Reading mutations in an antibody against an archaeal hydrogenase

The target is hydrogenase from unclassified Candidatus Bathyarchaeota, possibly a single domain of it: MCLAVPGLVESVAGRTAVVDFGGVKREAVVDLMEPGAVKPGVYVLVHTGFVIQILDRREAEETLELWREVLRNVEPYGEL

The starting antibody Fv, numbered sequentially along each chain, is: VH: QVQLQESGPGLVAPSQSLSITCTVSGFSFTDAFDNWVRQPPGKGLEWLGMIDSEGARLYNSALKSRLSISKDNSKSQVFLKMNSLHTDDTARYYCARNEGPDKWYWGQGTTLTVSS VL: DIVLTQSPASLSASVGETVTITCRASGNVLKLFAWYQQKQGKSPQLLVYYIDKLGDGVPSRFSGSGSGTQYSLKINSLQPDDFGSYYCQHFFLAPMTFGGGTKLEIK

All structures and outcomes here are computed predictions, and none has been confirmed by experiment.

Heavy A56, in CDR-H2, only brushes target V74, E75, P76 and Y77. Does heavy A56S improve or worsen predicted binding?

Result: Neither; it looks neutral. Serine brushes the same residues, and its hydroxyl finds no steady partner. The starting design remains the reference, the best design so far, on which each new variant is built.

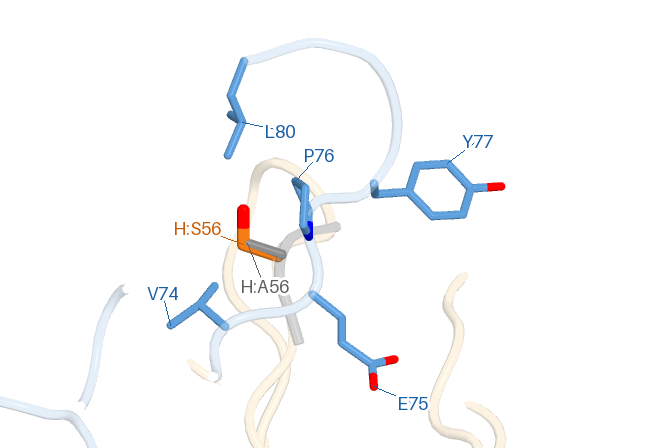
Heavy A56S beside target V74 to Y77, with the old side chain gray, the new one orange and target residues blue. Each close-up shows one of several predicted models, with close polar atoms joined by dashes; a bond that most other predictions lack is treated as absent in the text.

Heavy N35, in CDR-H1, rests against target M1 and hydrogen bonds to its backbone. Where does heavy N35L stand in predicted binding?

Result: Level with the reference, which stays. Leucine makes no lasting target contact, and light M96 loses target C2. The asparagine's hydrogen bond seems dispensable, perhaps because several other residues also hold M1.

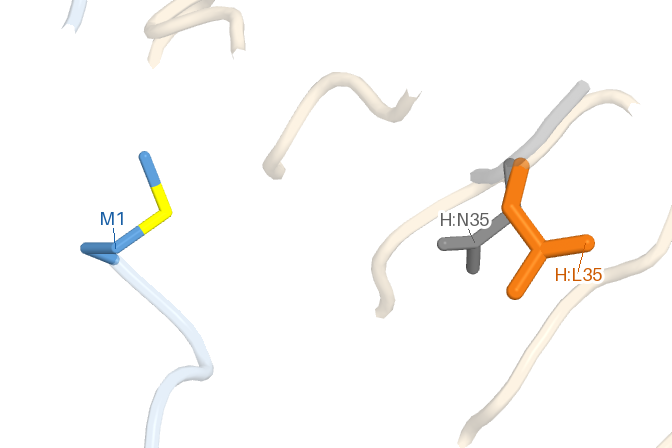
Heavy N35L with target M1.

Light L93, in CDR-L3, lies against the helical target residues L66 and V70. Is complex formation predicted to be favoured or disfavoured by light L93G?

Result: Favoured, and this variant becomes the reference. Glycine only grazes those residues, while light L30 gains target E59 and light M96 loses target C2. The loop may settle differently with a flexible glycine, though the contacts do not clearly explain the gain.

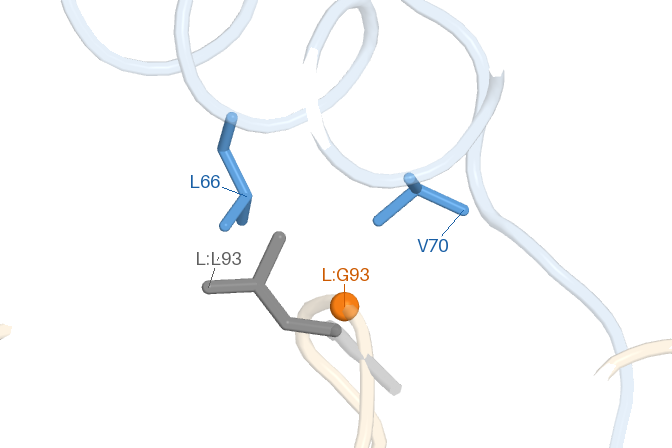
Light L93G with target L66 and V70.

Heavy N98, in CDR-H3, touches target M1. For predicted binding, is heavy N98T an upgrade or a downgrade?

Result: An upgrade, and it is carried forward. Threonine hydrogen bonds to the backbone of target M1 and contacts both M1 and C2. Heavy W106 replaces heavy W104 against M1, light M96 gains target L3, and light L32 loses target H47. Threonine probably suits the target's N-terminus because it offers both a hydroxyl for bonding and a methyl for packing.

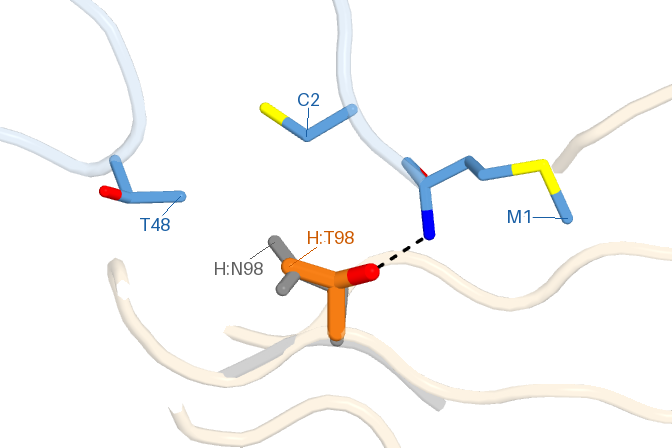
Heavy N98T with target M1, C2 and T48.

Heavy G55, in CDR-H2, skims target E75, P76, Y77 and L80. Which tag fits the prediction for heavy G55I: better, worse or tie?

Result: Worse, so glycine stays. Isoleucine leans on target Y77, and the two form a backbone hydrogen bond. These added contacts do not explain the loss. One possibility is that a branched side chain strains a turn that glycine adopts easily.

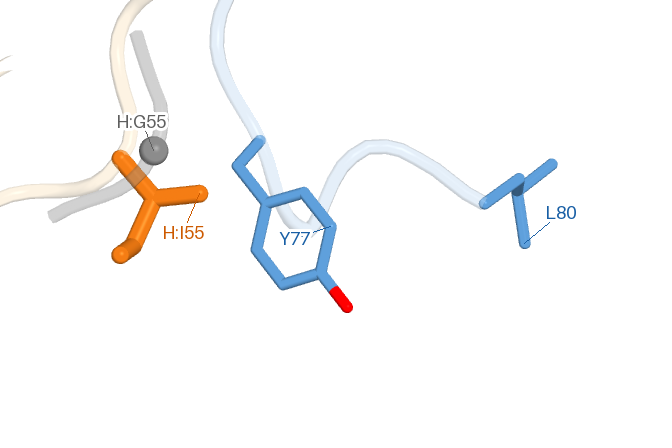
Heavy G55I with target Y77 and L80.

Light L32, in CDR-L1, presses on target A4 and L45. Does light L32A improve or worsen modelled binding?

Result: It improves it, giving a new reference. Alanine scarcely reaches either residue, but light F91 now meets target A4 and forms a backbone hydrogen bond with it, and heavy W104 gains target H47. The smaller side chain probably lets its neighbours approach the target more closely.

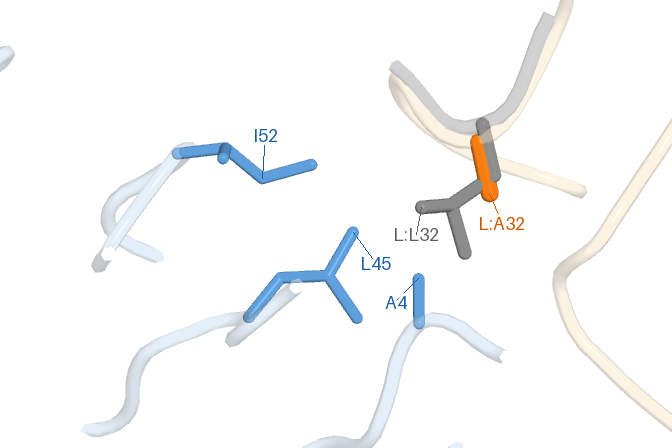
Light L32A with target A4, L45 and I52.

Light L30, in the same loop, contacts target L45 and E59. Where does light L30G stand in predicted binding?

Result: Behind the reference, so leucine is retained. Glycine manages only a faint touch on target Q53, and light M96 loses target C2. The leucine likely supplies useful nonpolar cover for target L45, and removing it brings no compensating contact elsewhere.

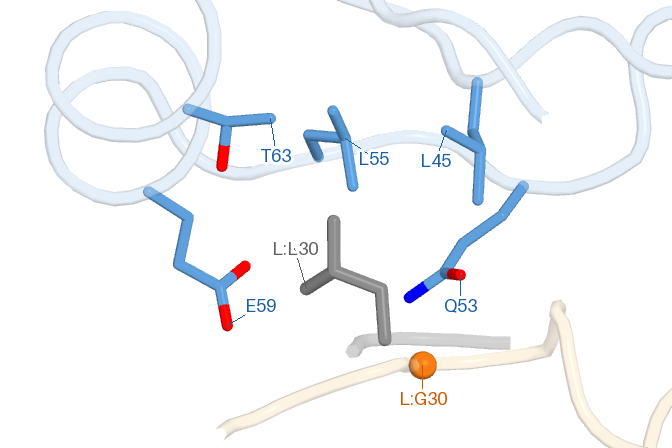
Light L30G with target L45, Q53 and E59.

Heavy F33, in CDR-H1, sits against target C2. Is modelled complex formation favoured or disfavoured by heavy F33M?

Result: Neither, and the reference stands. Methionine keeps the C2 contact, although heavy L58, heavy P101 and light M96 lose target L3, L32 and C2 respectively. An aromatic ring appears unnecessary when another hydrophobic group can cover the cysteine.

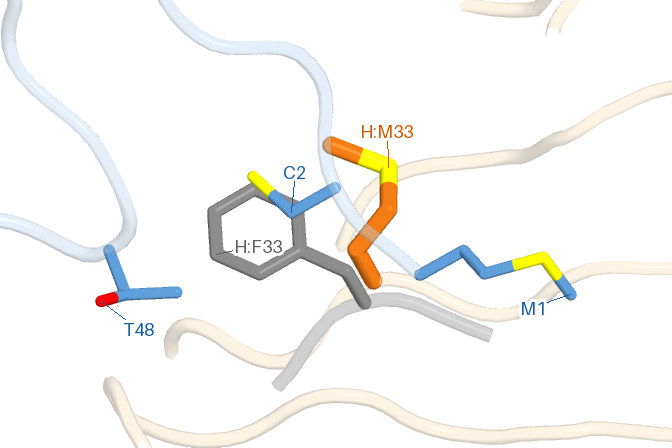
Heavy F33M with target M1, C2 and T48.

Heavy F33Y adds a hydroxyl to that same ring beside target C2. For predicted binding, is it an upgrade or a downgrade?

Result: Neither; it is a sideways move and is not kept. Tyrosine contacts C2 as phenylalanine does, and the other contacts are unchanged. The site seems to have room for the hydroxyl but no use for it.

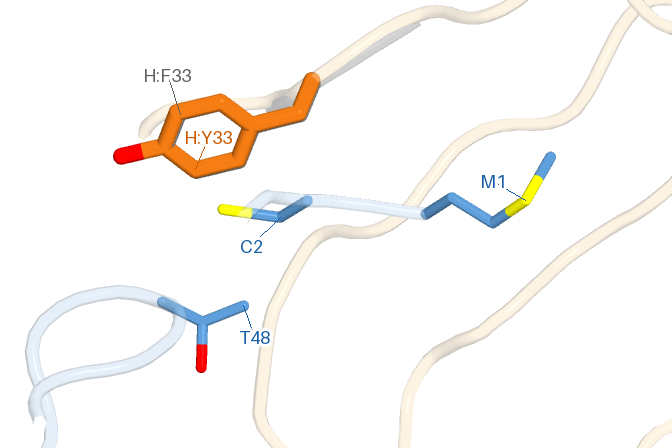
Heavy F33Y with target M1, C2 and T48.

Light M96, in CDR-L3, lies along target M1, C2 and L3. Is the prediction for light M96V better, worse or a tie?

Result: A tie, so methionine stays. The shorter valine just reaches target M1 and L3, and heavy L58 loses target L3. Close packing from this position apparently adds little.

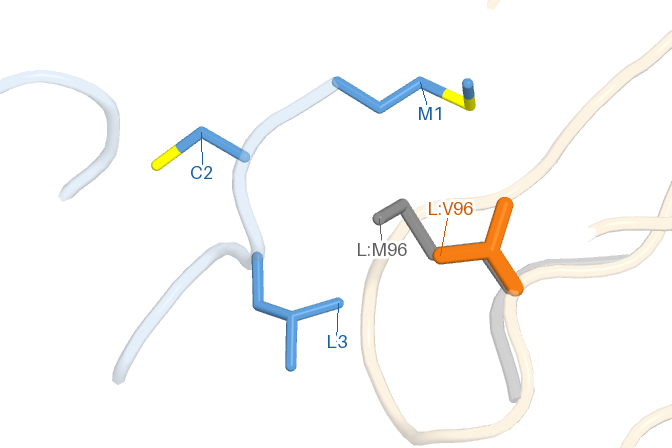
Light M96V with target M1, C2 and L3.

Heavy P101, in CDR-H3, rests on target L32 and F50. Does heavy P101Y improve or worsen predicted binding?

Result: Neither, and the reference is unchanged. Tyrosine covers the same pair, while heavy W47 loses target M1 and heavy T98 loses target C2. Either ring seems adequate for this hydrophobic patch.

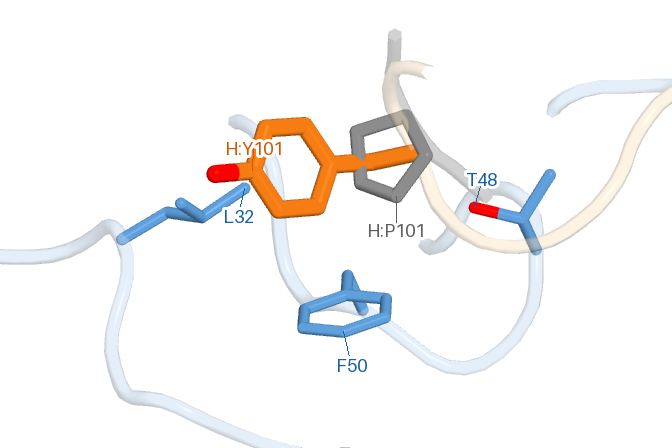
Heavy P101Y with target L32, T48 and F50.

Light Y50, in CDR-L2, hydrogen bonds to target H47 and fits against both H47 and I52. Where does light Y50R stand in predicted binding?

Result: Far behind the reference, and it is discarded. Arginine contacts target L32 and I52 and bonds to the I52 backbone, but gives up H47. Heavy N35 and V37 also lose target M1, although heavy F33, M50 and P101 gain target M1, C2 and H47 respectively. A flexible, charged side chain probably replaces the ring poorly on this largely nonpolar surface, and the disturbance seems to spread to the pocket around target M1.

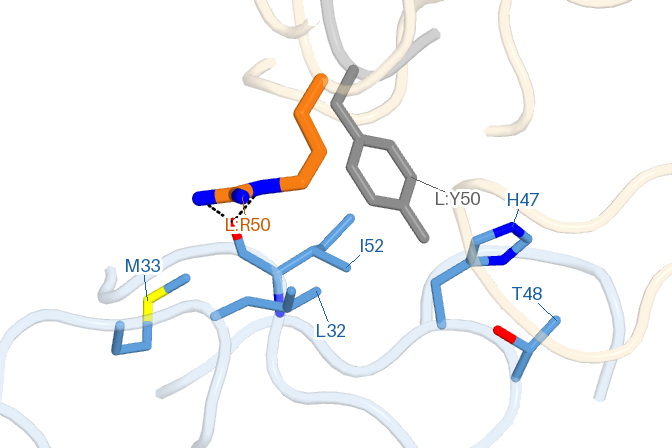
Light Y50R with target L32, H47 and I52.

Light G93 now lightly touches target L3, L66 and V70. Is complex formation predicted to be favoured or disfavoured by light G93F?

Result: Neither, so glycine remains. Phenylalanine settles against target L66 and V70, while light F92 loses target L45, and these changes may offset each other. Since a large residue is tolerated in this reference, size alone is unlikely to explain the earlier gain from replacing leucine.

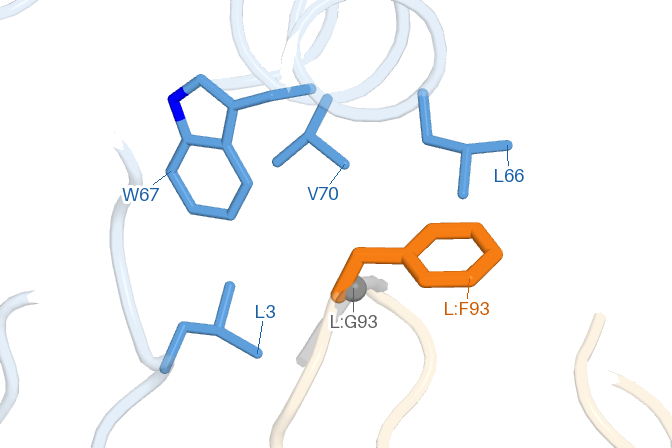
Light G93F with target L3, L66, W67 and V70.

Light M96I puts a branched side chain where methionine meets target M1, C2 and L3. For modelled binding, is it an upgrade or a downgrade?

Result: A sideways move, which is not adopted. Isoleucine holds M1 and L3 but not C2, and heavy L58 loses target L3. Together with valine, this suggests that the position accepts several aliphatic shapes.

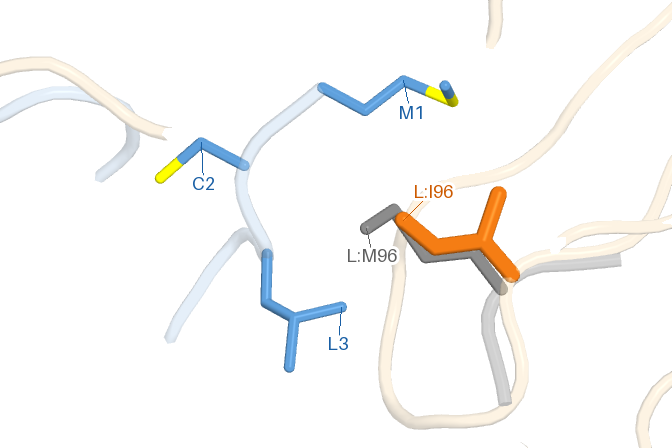
Light M96I with target M1, C2 and L3.

Light F92, in CDR-L3, contacts target L45 on a strand and target T63 and L66 on a helix. Which tag fits the prediction for light F92I: better, worse or tie?

Result: Better, and the variant becomes the reference. Isoleucine keeps the same partners, while heavy W47 loses target M1 and heavy L58 loses target L3. The contacts alone do not account for the gain, but a compact branched side chain may fit between strand and helix more comfortably than a flat ring.

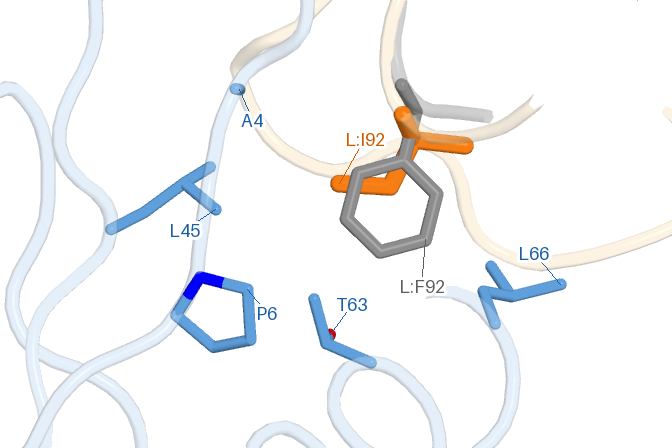
Light F92I with target L45, T63 and L66.

Heavy G100, in CDR-H3, makes glancing contact with target T48. Does heavy G100I improve or worsen predicted binding?

Result: It looks neutral, and glycine is kept. Isoleucine also only grazes T48, so its extra bulk seems to find nothing to grip.

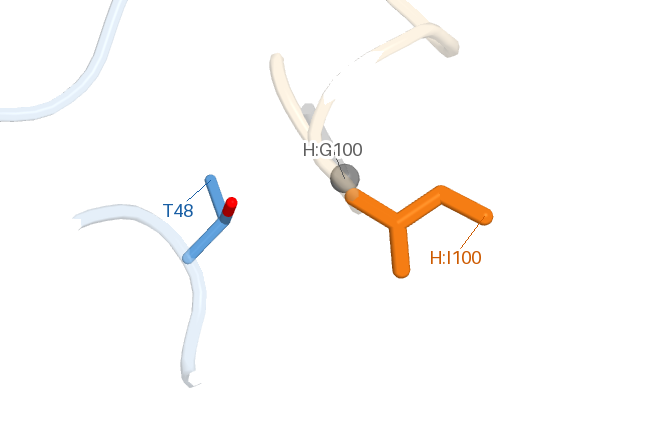
Heavy G100I with target T48.

Heavy Y59, in CDR-H2, lies against target E75. Where does heavy Y59S stand in predicted binding?

Result: Level with the reference, which stays. Serine has no stable target contact. Heavy K64 also loses its salt bridge to target E75, and heavy R57 its hydrogen bond to the backbone of target P76. These interactions with the target's tail may contribute little, as is common for polar contacts exposed to water.

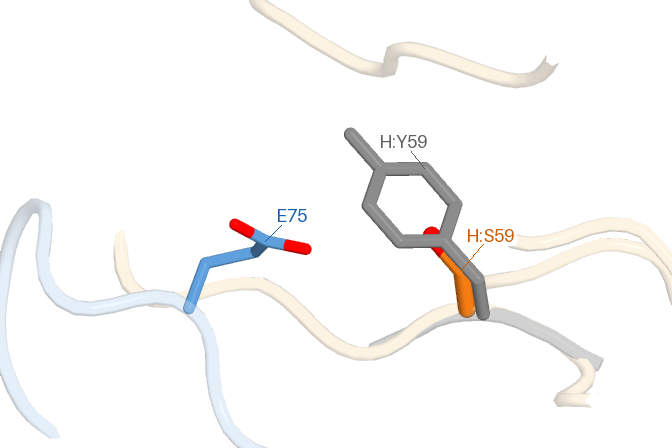
Heavy Y59S with target E75.

Light N28, in CDR-L1, is just within reach of target E59 and E62. Is modelled complex formation favoured or disfavoured by light N28R?

Result: Neither, and the mutation is not carried forward. Arginine forms a salt bridge with target E62 but also lies against the positively charged target R58. Attraction and repulsion plausibly cancel.

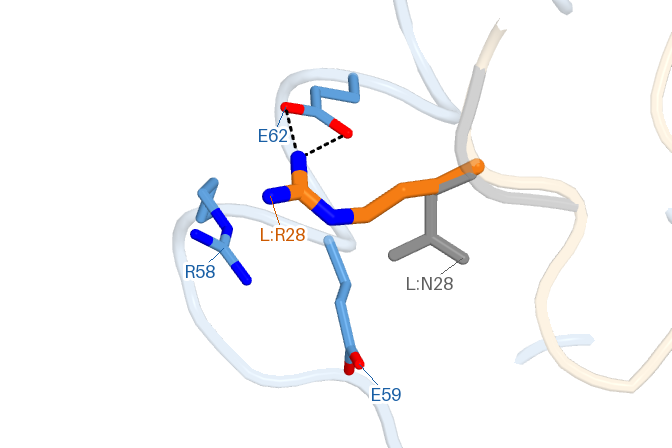
Light N28R with target R58, E59 and E62.

The best design overall carries heavy N98T + light L32A + light F92I + light L93G. Its predicted binding is far better than that of the start, and its interface is modelled with confidence.

Its sequence is: VH: QVQLQESGPGLVAPSQSLSITCTVSGFSFTDAFDNWVRQPPGKGLEWLGMIDSEGARLYNSALKSRLSISKDNSKSQVFLKMNSLHTDDTARYYCARTEGPDKWYWGQGTTLTVSS VL: DIVLTQSPASLSASVGETVTITCRASGNVLKAFAWYQQKQGKSPQLLVYYIDKLGDGVPSRFSGSGSGTQYSLKINSLQPDDFGSYYCQHFIGAPMTFGGGTKLEIK

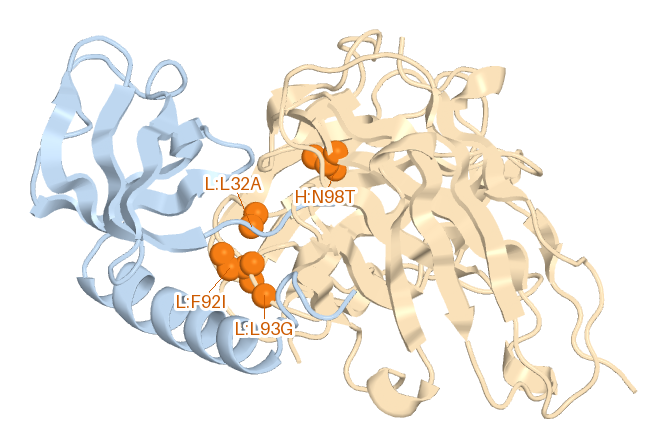
The final complex, with the target pale blue, the antibody pale orange and the side chains that differ from the start as orange spheres.

The predictions favour a binder that encloses the target's N-terminus. Heavy V37 and W106 and light Q89, M96 and F98 surround target M1, while heavy N35 and T98 bond to its backbone. Threonine is preferred to asparagine at heavy 98. Nearby positions are more forgiving: heavy 35 accepts leucine, heavy 33 methionine or tyrosine, and light 96 valine or isoleucine.

Along the target's strands and adjoining helix, the predictions favour tyrosine at light 50 against target H47 and I52, leucine at light 30 against target L45, and isoleucine at light 92 against target L45, T63 and L66. Alanine at light 32 appears to make room for the backbone bond between light F91 and target A4. At light 93, glycine does better than leucine, and phenylalanine ties with glycine.

The changes to avoid, on these predictions, are glycine at light 30, isoleucine at heavy 55 and above all arginine at light 50. Extra bulk at heavy 100 or 101 brings no expected benefit, nor does a salt bridge from light 28 that also places it beside a like charge.